The target was the N-terminal SAM-like domain of a phage integrase-type protein from Bacillota. The site was a largely helical surface, with hydrophobic side chains bordered by polar and charged ones.

Target sequence: MTFADFIQLYMKDFEERVKPSTKANKVHPIELKIILFFGKKVLEGIKPTDVHKWQNELKNYRNKNSEGYSETYLRSINNQLTAIFNYAVKYYGLKENPCHKAGTSL

Starting binder, a nanobody numbered sequentially along its chain: QVQLQESGGGLVQAGGSLRLSCAASGRTDDLFAVGWFRQAPGKEREFVAAVVWIGGFTYYADSVKGRFTISRDNAKNTVFLQMNSLKPEDTAVYYCAGIVNSDTITDEEEYDYWGKGTQVTVSS

Computed backbone of the complex, before any changes:
């Protein structure tokens, strides 16, 4: 399954455990930046080198005002990705979390 | 290339419903998201809703949350906008648009492909 397919399963599991609020107004908790990079990749095929490349792309991003992301924001996004893969290891049979071997540049 | 074709516009009474369709053809695998924008007479074009092509995640402008639902038909490369509880303020030309390589899905300048638009008119 792709990473995007896994995120749908992840969201569905939490919806079944909690009262559905408003499906039409649901705001996805996962940052679109994660989905843009990883969404088409096969979940089990995501390597530490993919995570490292993603971290570097985020670190090097600049907006139209030449502003980059804060270190706190970068750490928050990286923690979100790590948590997603930890969930896959715990509940969906992923053997290891690729974030653990990617380094700590963030 | 991606081609987008809207349908389903028309005249409806306030409180009514319409369902817009956007048929995508061509290299649809290249899409990151499909969105709907609208432009009322004398106003700037504004974001309405988007669905991320992979994974099916949805996003809405505050003005339409709870009333509009965007969805994708996985089998037909078609995006739907179900518009309920319509108000005269929803009167506009509705445009379907596709974004390829940006996550800034609310910014019309980031969209690469555009339909011709379909008129929605809500009478009071």
């Amino acid at each position: 399954m792709t990473f995007a397919d896994f995120i749908q399963l992840y969201m569905k599991d939490f919806e079944e455990r909690v009262k559905p609020s408003t499906k039409a107004n649901k705001v996805h908790p996962i940052e679109l930046k994660i989905i843009l990079f990883f969404g088409k990749k096969v979940l089990e095929g995501i390597k530490p080198t993919d995570v490292h490349k993603w971290q570097n792309e985020l670190k090097n991003y600049r907006n139209k005002n030449s502003e980059g992301y804060s270190e706190t924001y970068l750490r928050s996004i990286n923690n979100q990705l790590t948590a997603i893969f930890n969930y896959a290891v715990k509940y969906y049979g992923l053997k290891e979390n690729p974030c653990h071997k990617a380094g700590t540049s963030l | 290339q991606v081609q987008l074709q809207e349908s389903g516009g028309g005249l409806v009474q306030a409180g009514g419903s319409l369902r817009l369709s956007c048929a995508a053809s061509g290299r649809t695998d290249d899409l990151f998201a499909v969105g709907w924008f609208r432009q009322a007479p004398g106003k700037e074009r504004e974001f309405v809703a988007a669905v991320v092509w992979i994974g099916g995640f949805t996003y809405y402008a505050d003005s339409v949350k709870g009333r509009f639902t965007i969805s994708r038909d996985n089998a037909k490369n078609t995006v739907f906008l179900q518009m309920n509880s319509l108000k005269p303020e929803d009167t506009a030309v509705y445009y379907c648009a596709g974004i390829v390589n940006s996550d800034t899905i609310t910014d019309e300048e980031e969209y690469d492909y555009w339909g011709k638009g379909t008129q929605v008119t809500v009478s009071s």

All structures and binding outcomes here were computed, not measured. Each design was made from the incumbent, the best binder up to that point, and compared with it.

The first design, T104E+T106M, changed two CDR3 threonines that had no steady contact with the target. The pair was predicted to enhance affinity and became the incumbent. E104 formed a salt bridge with target K33, while M106 made no lasting contact. Charge pairing may have helped, though neither substitution was tested alone.

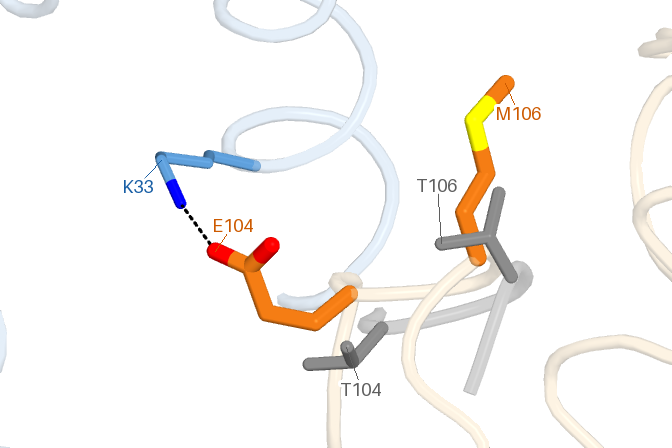
T104E+T106M beside target K33, with old side chains gray, new ones orange and target residues blue. Each close-up shows one of several predicted models, with close polar atoms joined by dashes; the text goes by what most predictions agree on, which may be fewer bonds.

I54Y+F57E altered CDR2, where I54 lay against target A4 and K40, and F57 against target I7, Q8, K26, V27 and I35. Binding was expected to fall steeply, and no reliable pose emerged. A carboxylate may have suited the ring's partly hydrophobic berth poorly, or tyrosine may have crowded position 54.

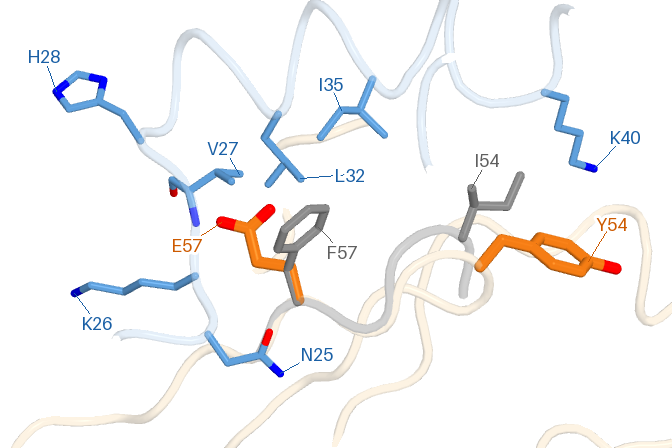
I54Y+F57E laid onto the earlier design's pose, near target residues including V27, I35 and K40.

S102G removed a CDR3 side chain that only grazed target L36. Its predicted binding underperformed the incumbent's. Glycine grazed L36 too, so the contacts offered no explanation; serine may have helped shape the loop.

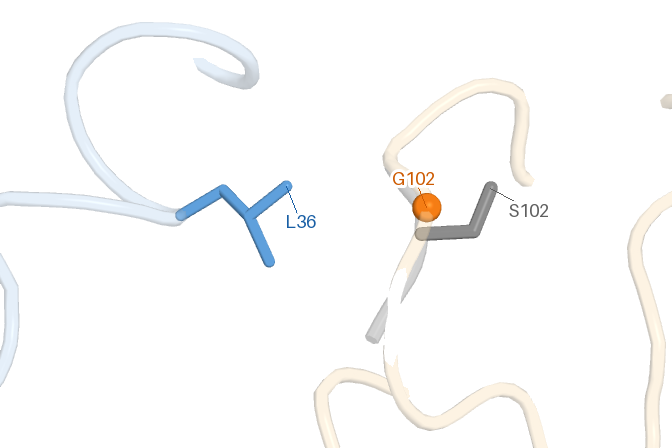
S102G beside target L36.

Next came S102W+D103V, replacing that serine and an aspartate that rested on target L32 and K33 and formed a salt bridge with the lysine. Modelled affinity was sharply lowered, with no dependable pose. Either the added bulk or the lost charge could have been responsible.

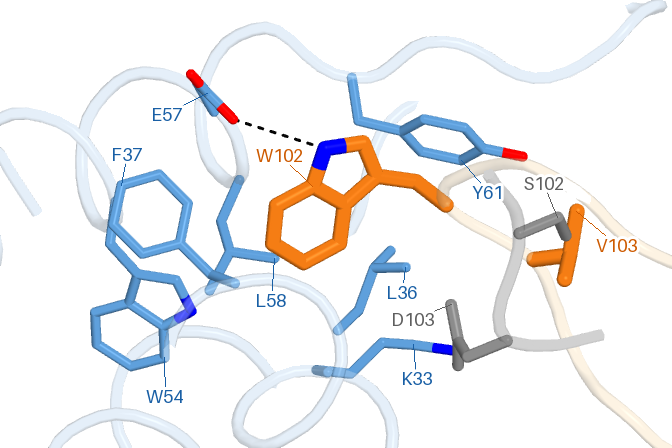
S102W+D103V near target residues including K33, L36 and Y61.

G55S+I99G changed a CDR2 glycine whose backbone hydrogen-bonded to target Q8, and a CDR3 isoleucine with no stable target contact. Predicted affinity turned out lower. S55 kept the bond and binder I54 gained target I35, but binder Y59 lost its hydrogen bond to the backbone of target V27. That loss, or a CDR3 loosened by glycine, may have been the cost.

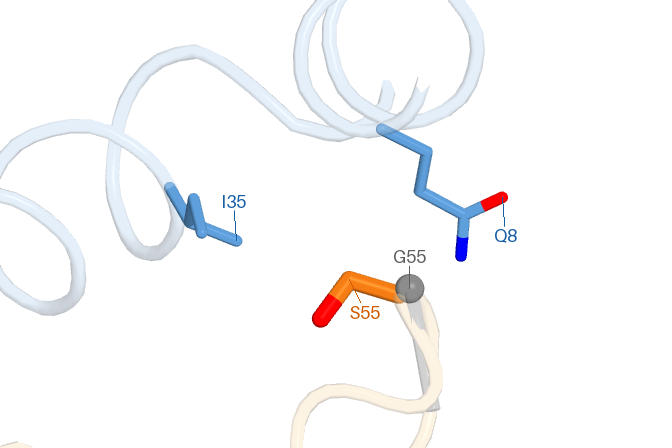
G55S beside target Q8 and I35.

In T58D+I105L, the CDR2 threonine had hydrogen-bonded to the backbone of target N25, and the CDR3 isoleucine had touched target L32. The pair was judged roughly affinity-neutral in prediction, and the incumbent stayed. D58 kept the backbone-to-backbone bond, both it and binder F57 leaned on N25, and L105 still met L32. The similar contacts fitted the similar outcome.

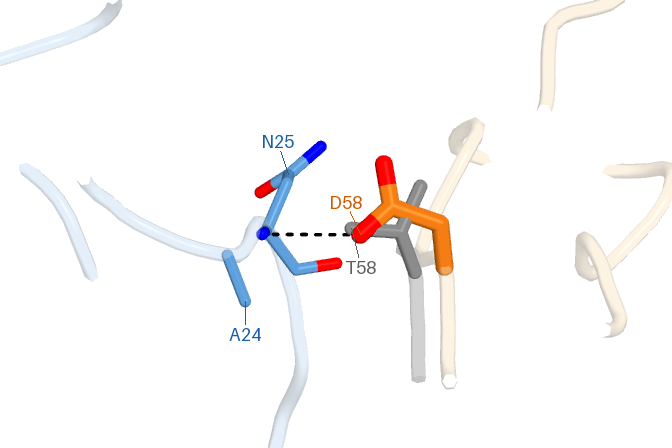
T58D beside target A24 and N25.

W53L+F57W exchanged a CDR2 tryptophan lacking steady target contact and the phenylalanine nestled among target I7, Q8, K26, V27 and I35. Binding was expected to increase, and this design became the incumbent. W57 kept those neighbors and added target A4 and N25, while L53 stayed unengaged. The larger ring plausibly covered more surface, although an indirect effect of L53 remained possible.

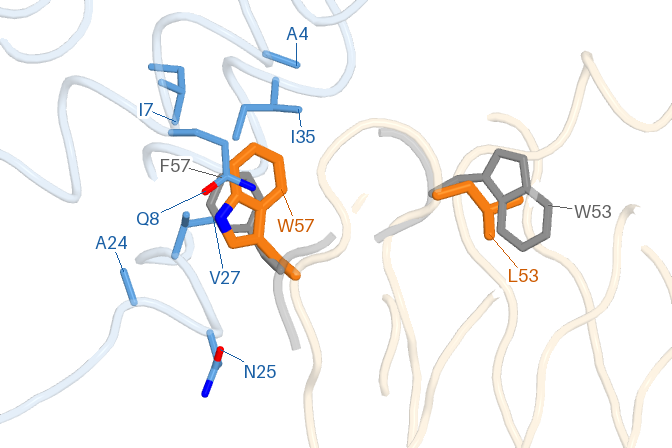
W53L+F57W near target residues including A4, I7, N25 and I35.

G55V put a side chain on the glycine that had bonded to target Q8 through its backbone. Its computed binding outperformed the incumbent's, and it was carried forward. In place of the hydrogen bond, valine packed against target A4, Q8 and I35. Binder W57 shifted from target Q8, N25 and K26 toward H28, E31 and L32. This lone substitution earned the credit, probably by filling a small, mostly hydrophobic space and reseating the tryptophan.

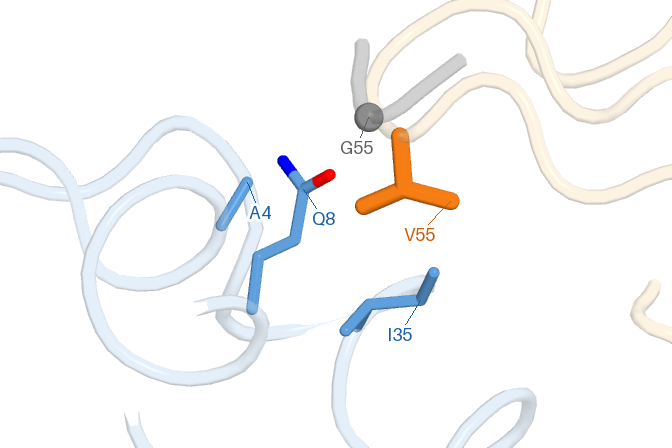
G55V beside target A4, Q8 and I35.

E104R reversed the charge of a residue that by then only brushed target K33 and Y61. Modelled affinity was neither clearly raised nor lowered, so glutamate stayed. Arginine lay against Y61. Tolerance of either charge suggested that position 104 mattered little in this pose.

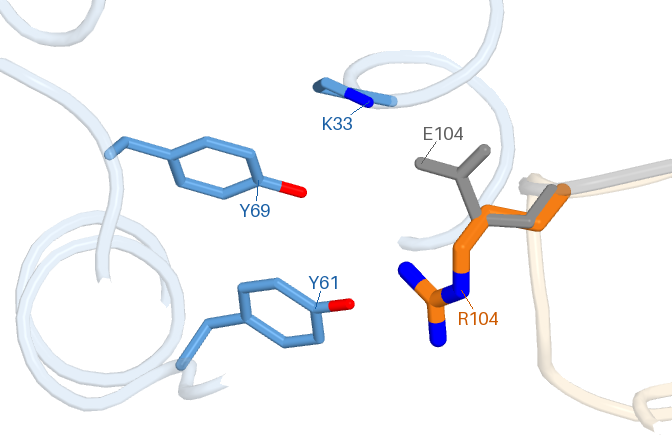
E104R near target K33, Y61 and Y69.

W57R+S102K replaced the tryptophan spanning target M11, H28, E31, L32 and I35, and the serine at the edge of target L36. Predicted affinity came out lower. R57 retained M11 and formed a salt bridge with E31, while K102 merely skimmed L36. Binder Y59 traded its bond to target V27 for one to E31, D103 gained contacts, and V52 lost target L32. The new polar interactions apparently did not repay the lost packing, though K102 may have shared the blame.

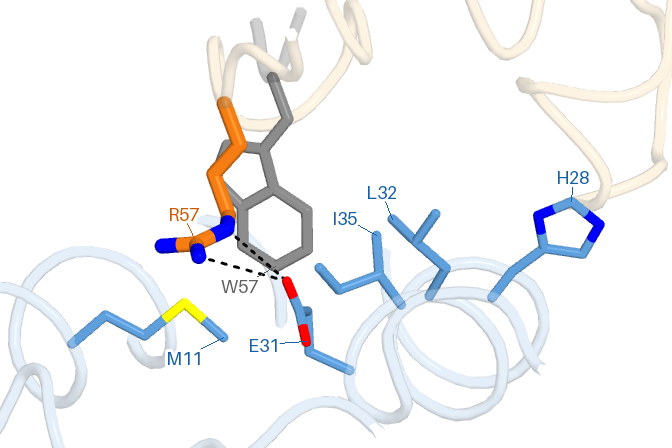
W57R among target M11, H28, E31, L32 and I35.

W57F+Y59N shrank that tryptophan and the CDR2 tyrosine that both touched target V27 and bonded to its backbone. The prediction marked the pair as affinity-reducing. F57 reached only target V27 and I35, N59 hardly met V27, and binder F32 and V52 lost target L32. The smaller side chains probably left this patch poorly covered.

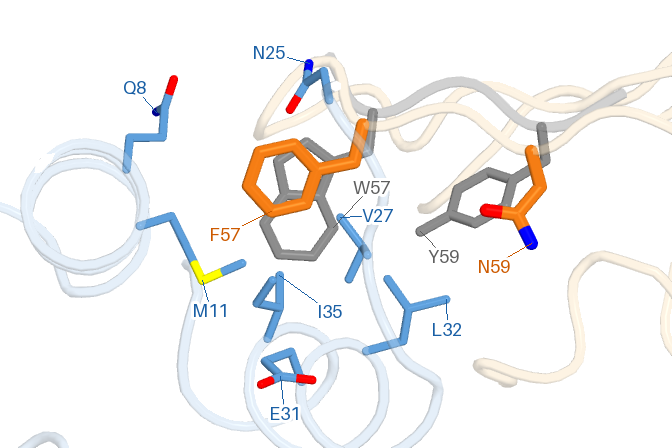
W57F+Y59N near target residues including V27, L32 and I35.

I54T+S102Y changed the isoleucine resting on target A4, G39 and K40, plus the serine bordering target L36. Binding was expected to decrease greatly. T54 kept only K40, Y102 pressed against target P29, L32 and K33, and the pose shifted. Binder D103 lost its packing on L32 and K33, and E109's salt bridge with target K64 gave way to a backbone hydrogen bond. Tyrosine may have gained its contacts by displacing its neighbor.

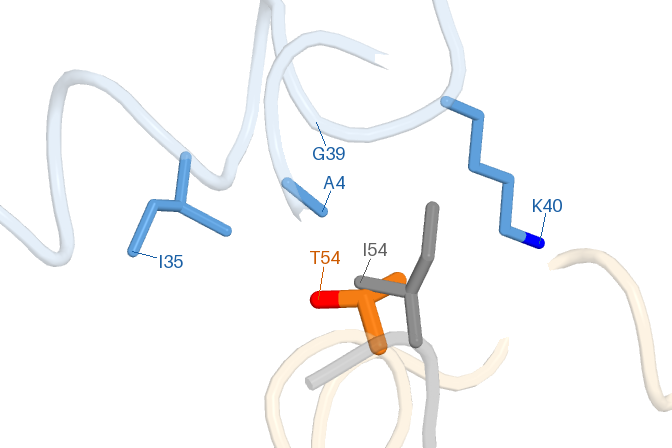
I54T near target A4, I35, G39 and K40.

F32V+V55F altered the CDR1 phenylalanine covering target L32, I35 and L36, and the valine against target A4, Q8 and I35. Predicted binding fell far short of the incumbent's, and the pose was uncertain. The pair may have opened a gap at position 32 while overfilling position 55.

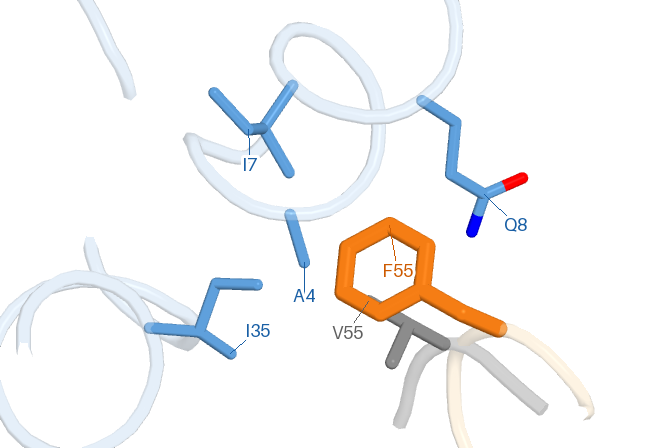
V55F near target A4, I7, Q8 and I35.

D29N neutralized a CDR1 residue whose backbone hydrogen-bonded to target K40. Computed affinity stayed about level, and the incumbent remained. Asparagine kept the bond, as befitted a contact that did not use the side chain.

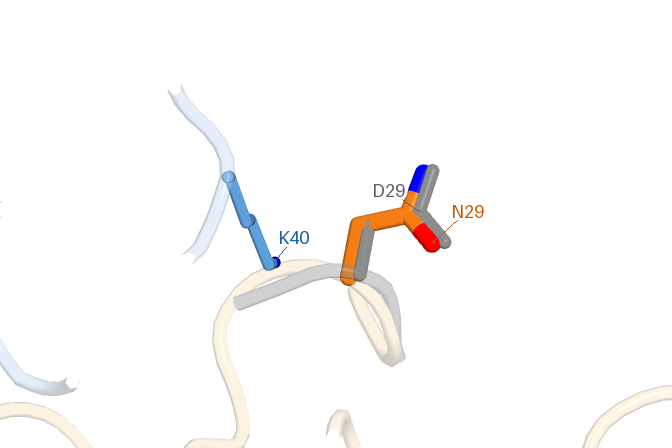
D29N beside target K40.

V55Y+S102F placed rings where valine had met target A4, Q8 and I35 and serine had skirted target L36. Predicted affinity turned out much lower, with no trustworthy pose. Crowding was plausible at either position, since every design with a ring at one of them had fared badly, though always alongside another substitution.

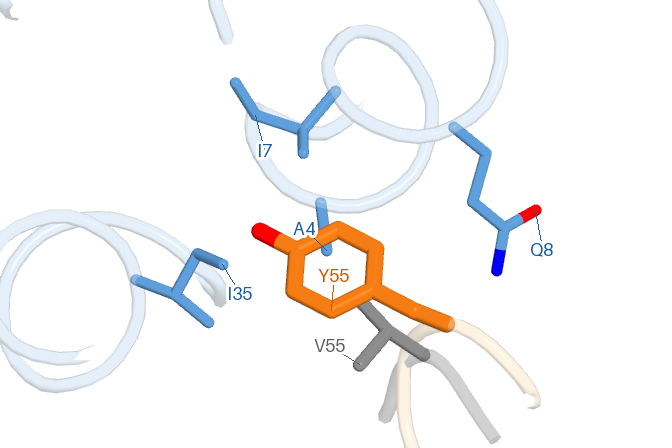
V55Y near target A4, I7, Q8 and I35.

I54T+D103Y replaced the isoleucine against target A4, G39 and K40 and the aspartate paired with target K33. The combination was predicted to reduce affinity. T54 again held only K40. Y103 lay on target L32, K33 and L36 without a salt bridge, and binder V52 lost L32. The ring's extra contact seemingly could not offset these losses.

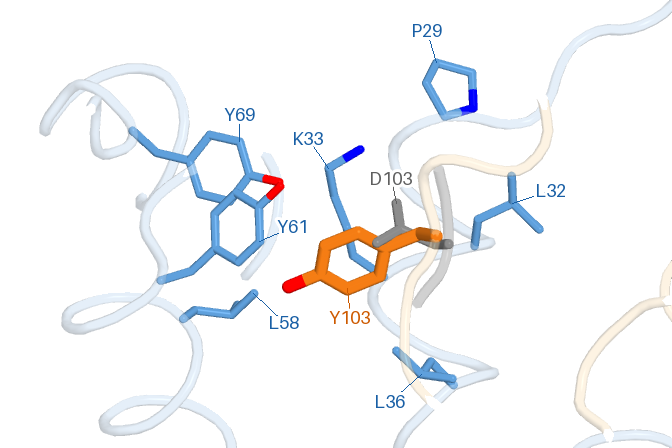
D103Y near target residues including L32, K33 and L36.

S102V gave a branched side chain to the position just touching target L36. Binding was expected to decrease. Valine reached target L32, but binder D103 lost its packing on L32 and K33, instead making a backbone hydrogen bond with K33 and contacting target Y61 and Y69. Since glycine had also lost ground, serine probably suited the loop's geometry in a way neither alternative did.

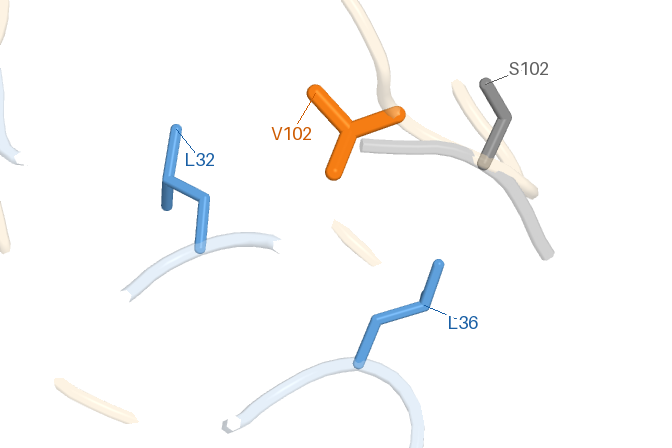
S102V beside target L32 and L36.

The best design overall carried W53L+G55V+F57W+T104E+T106M. It was predicted to bind far better than the starting nanobody, with a confidently modelled interface.

Final sequence: QVQLQESGGGLVQAGGSLRLSCAASGRTDDLFAVGWFRQAPGKEREFVAAVVLIVGWTYYADSVKGRFTISRDNAKNTVFLQMNSLKPEDTAVYYCAGIVNSDEIMDEEEYDYWGKGTQVTVSS

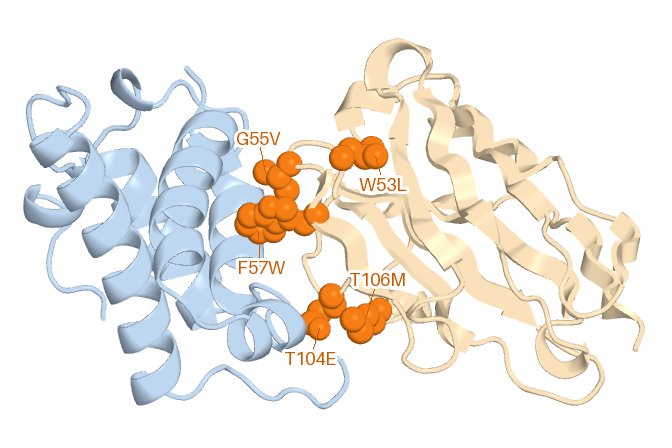
The final complex, with the target pale blue, the binder pale orange and side chains that differ from the start as orange spheres.

The predictions favored hydrophobic coverage of target L32, I35 and L36, shared among binder F32, V52, V55, W57 and I105. They preferred a large aromatic at binder position 57, a compact valine at 55 against target A4, Q8 and I35, and isoleucine at 54 against target A4, G39 and K40. Around this core, they favored keeping binder Y59 bonded to the backbone of target V27, D103 paired with target K33, and serine at 102. Binder E109 also formed a salt bridge with target K64, though its value went untested.

Binder positions 29, 58, 104 and 105 tolerated the alternatives tried. The predictions disfavored every replacement of S102, along with designs carrying rings at 55, charges at 57, smaller residues at 32 or 59, or replacements of I54 or D103. Apart from S102G and S102V, those warnings came from paired substitutions, so the responsible position remained an inference.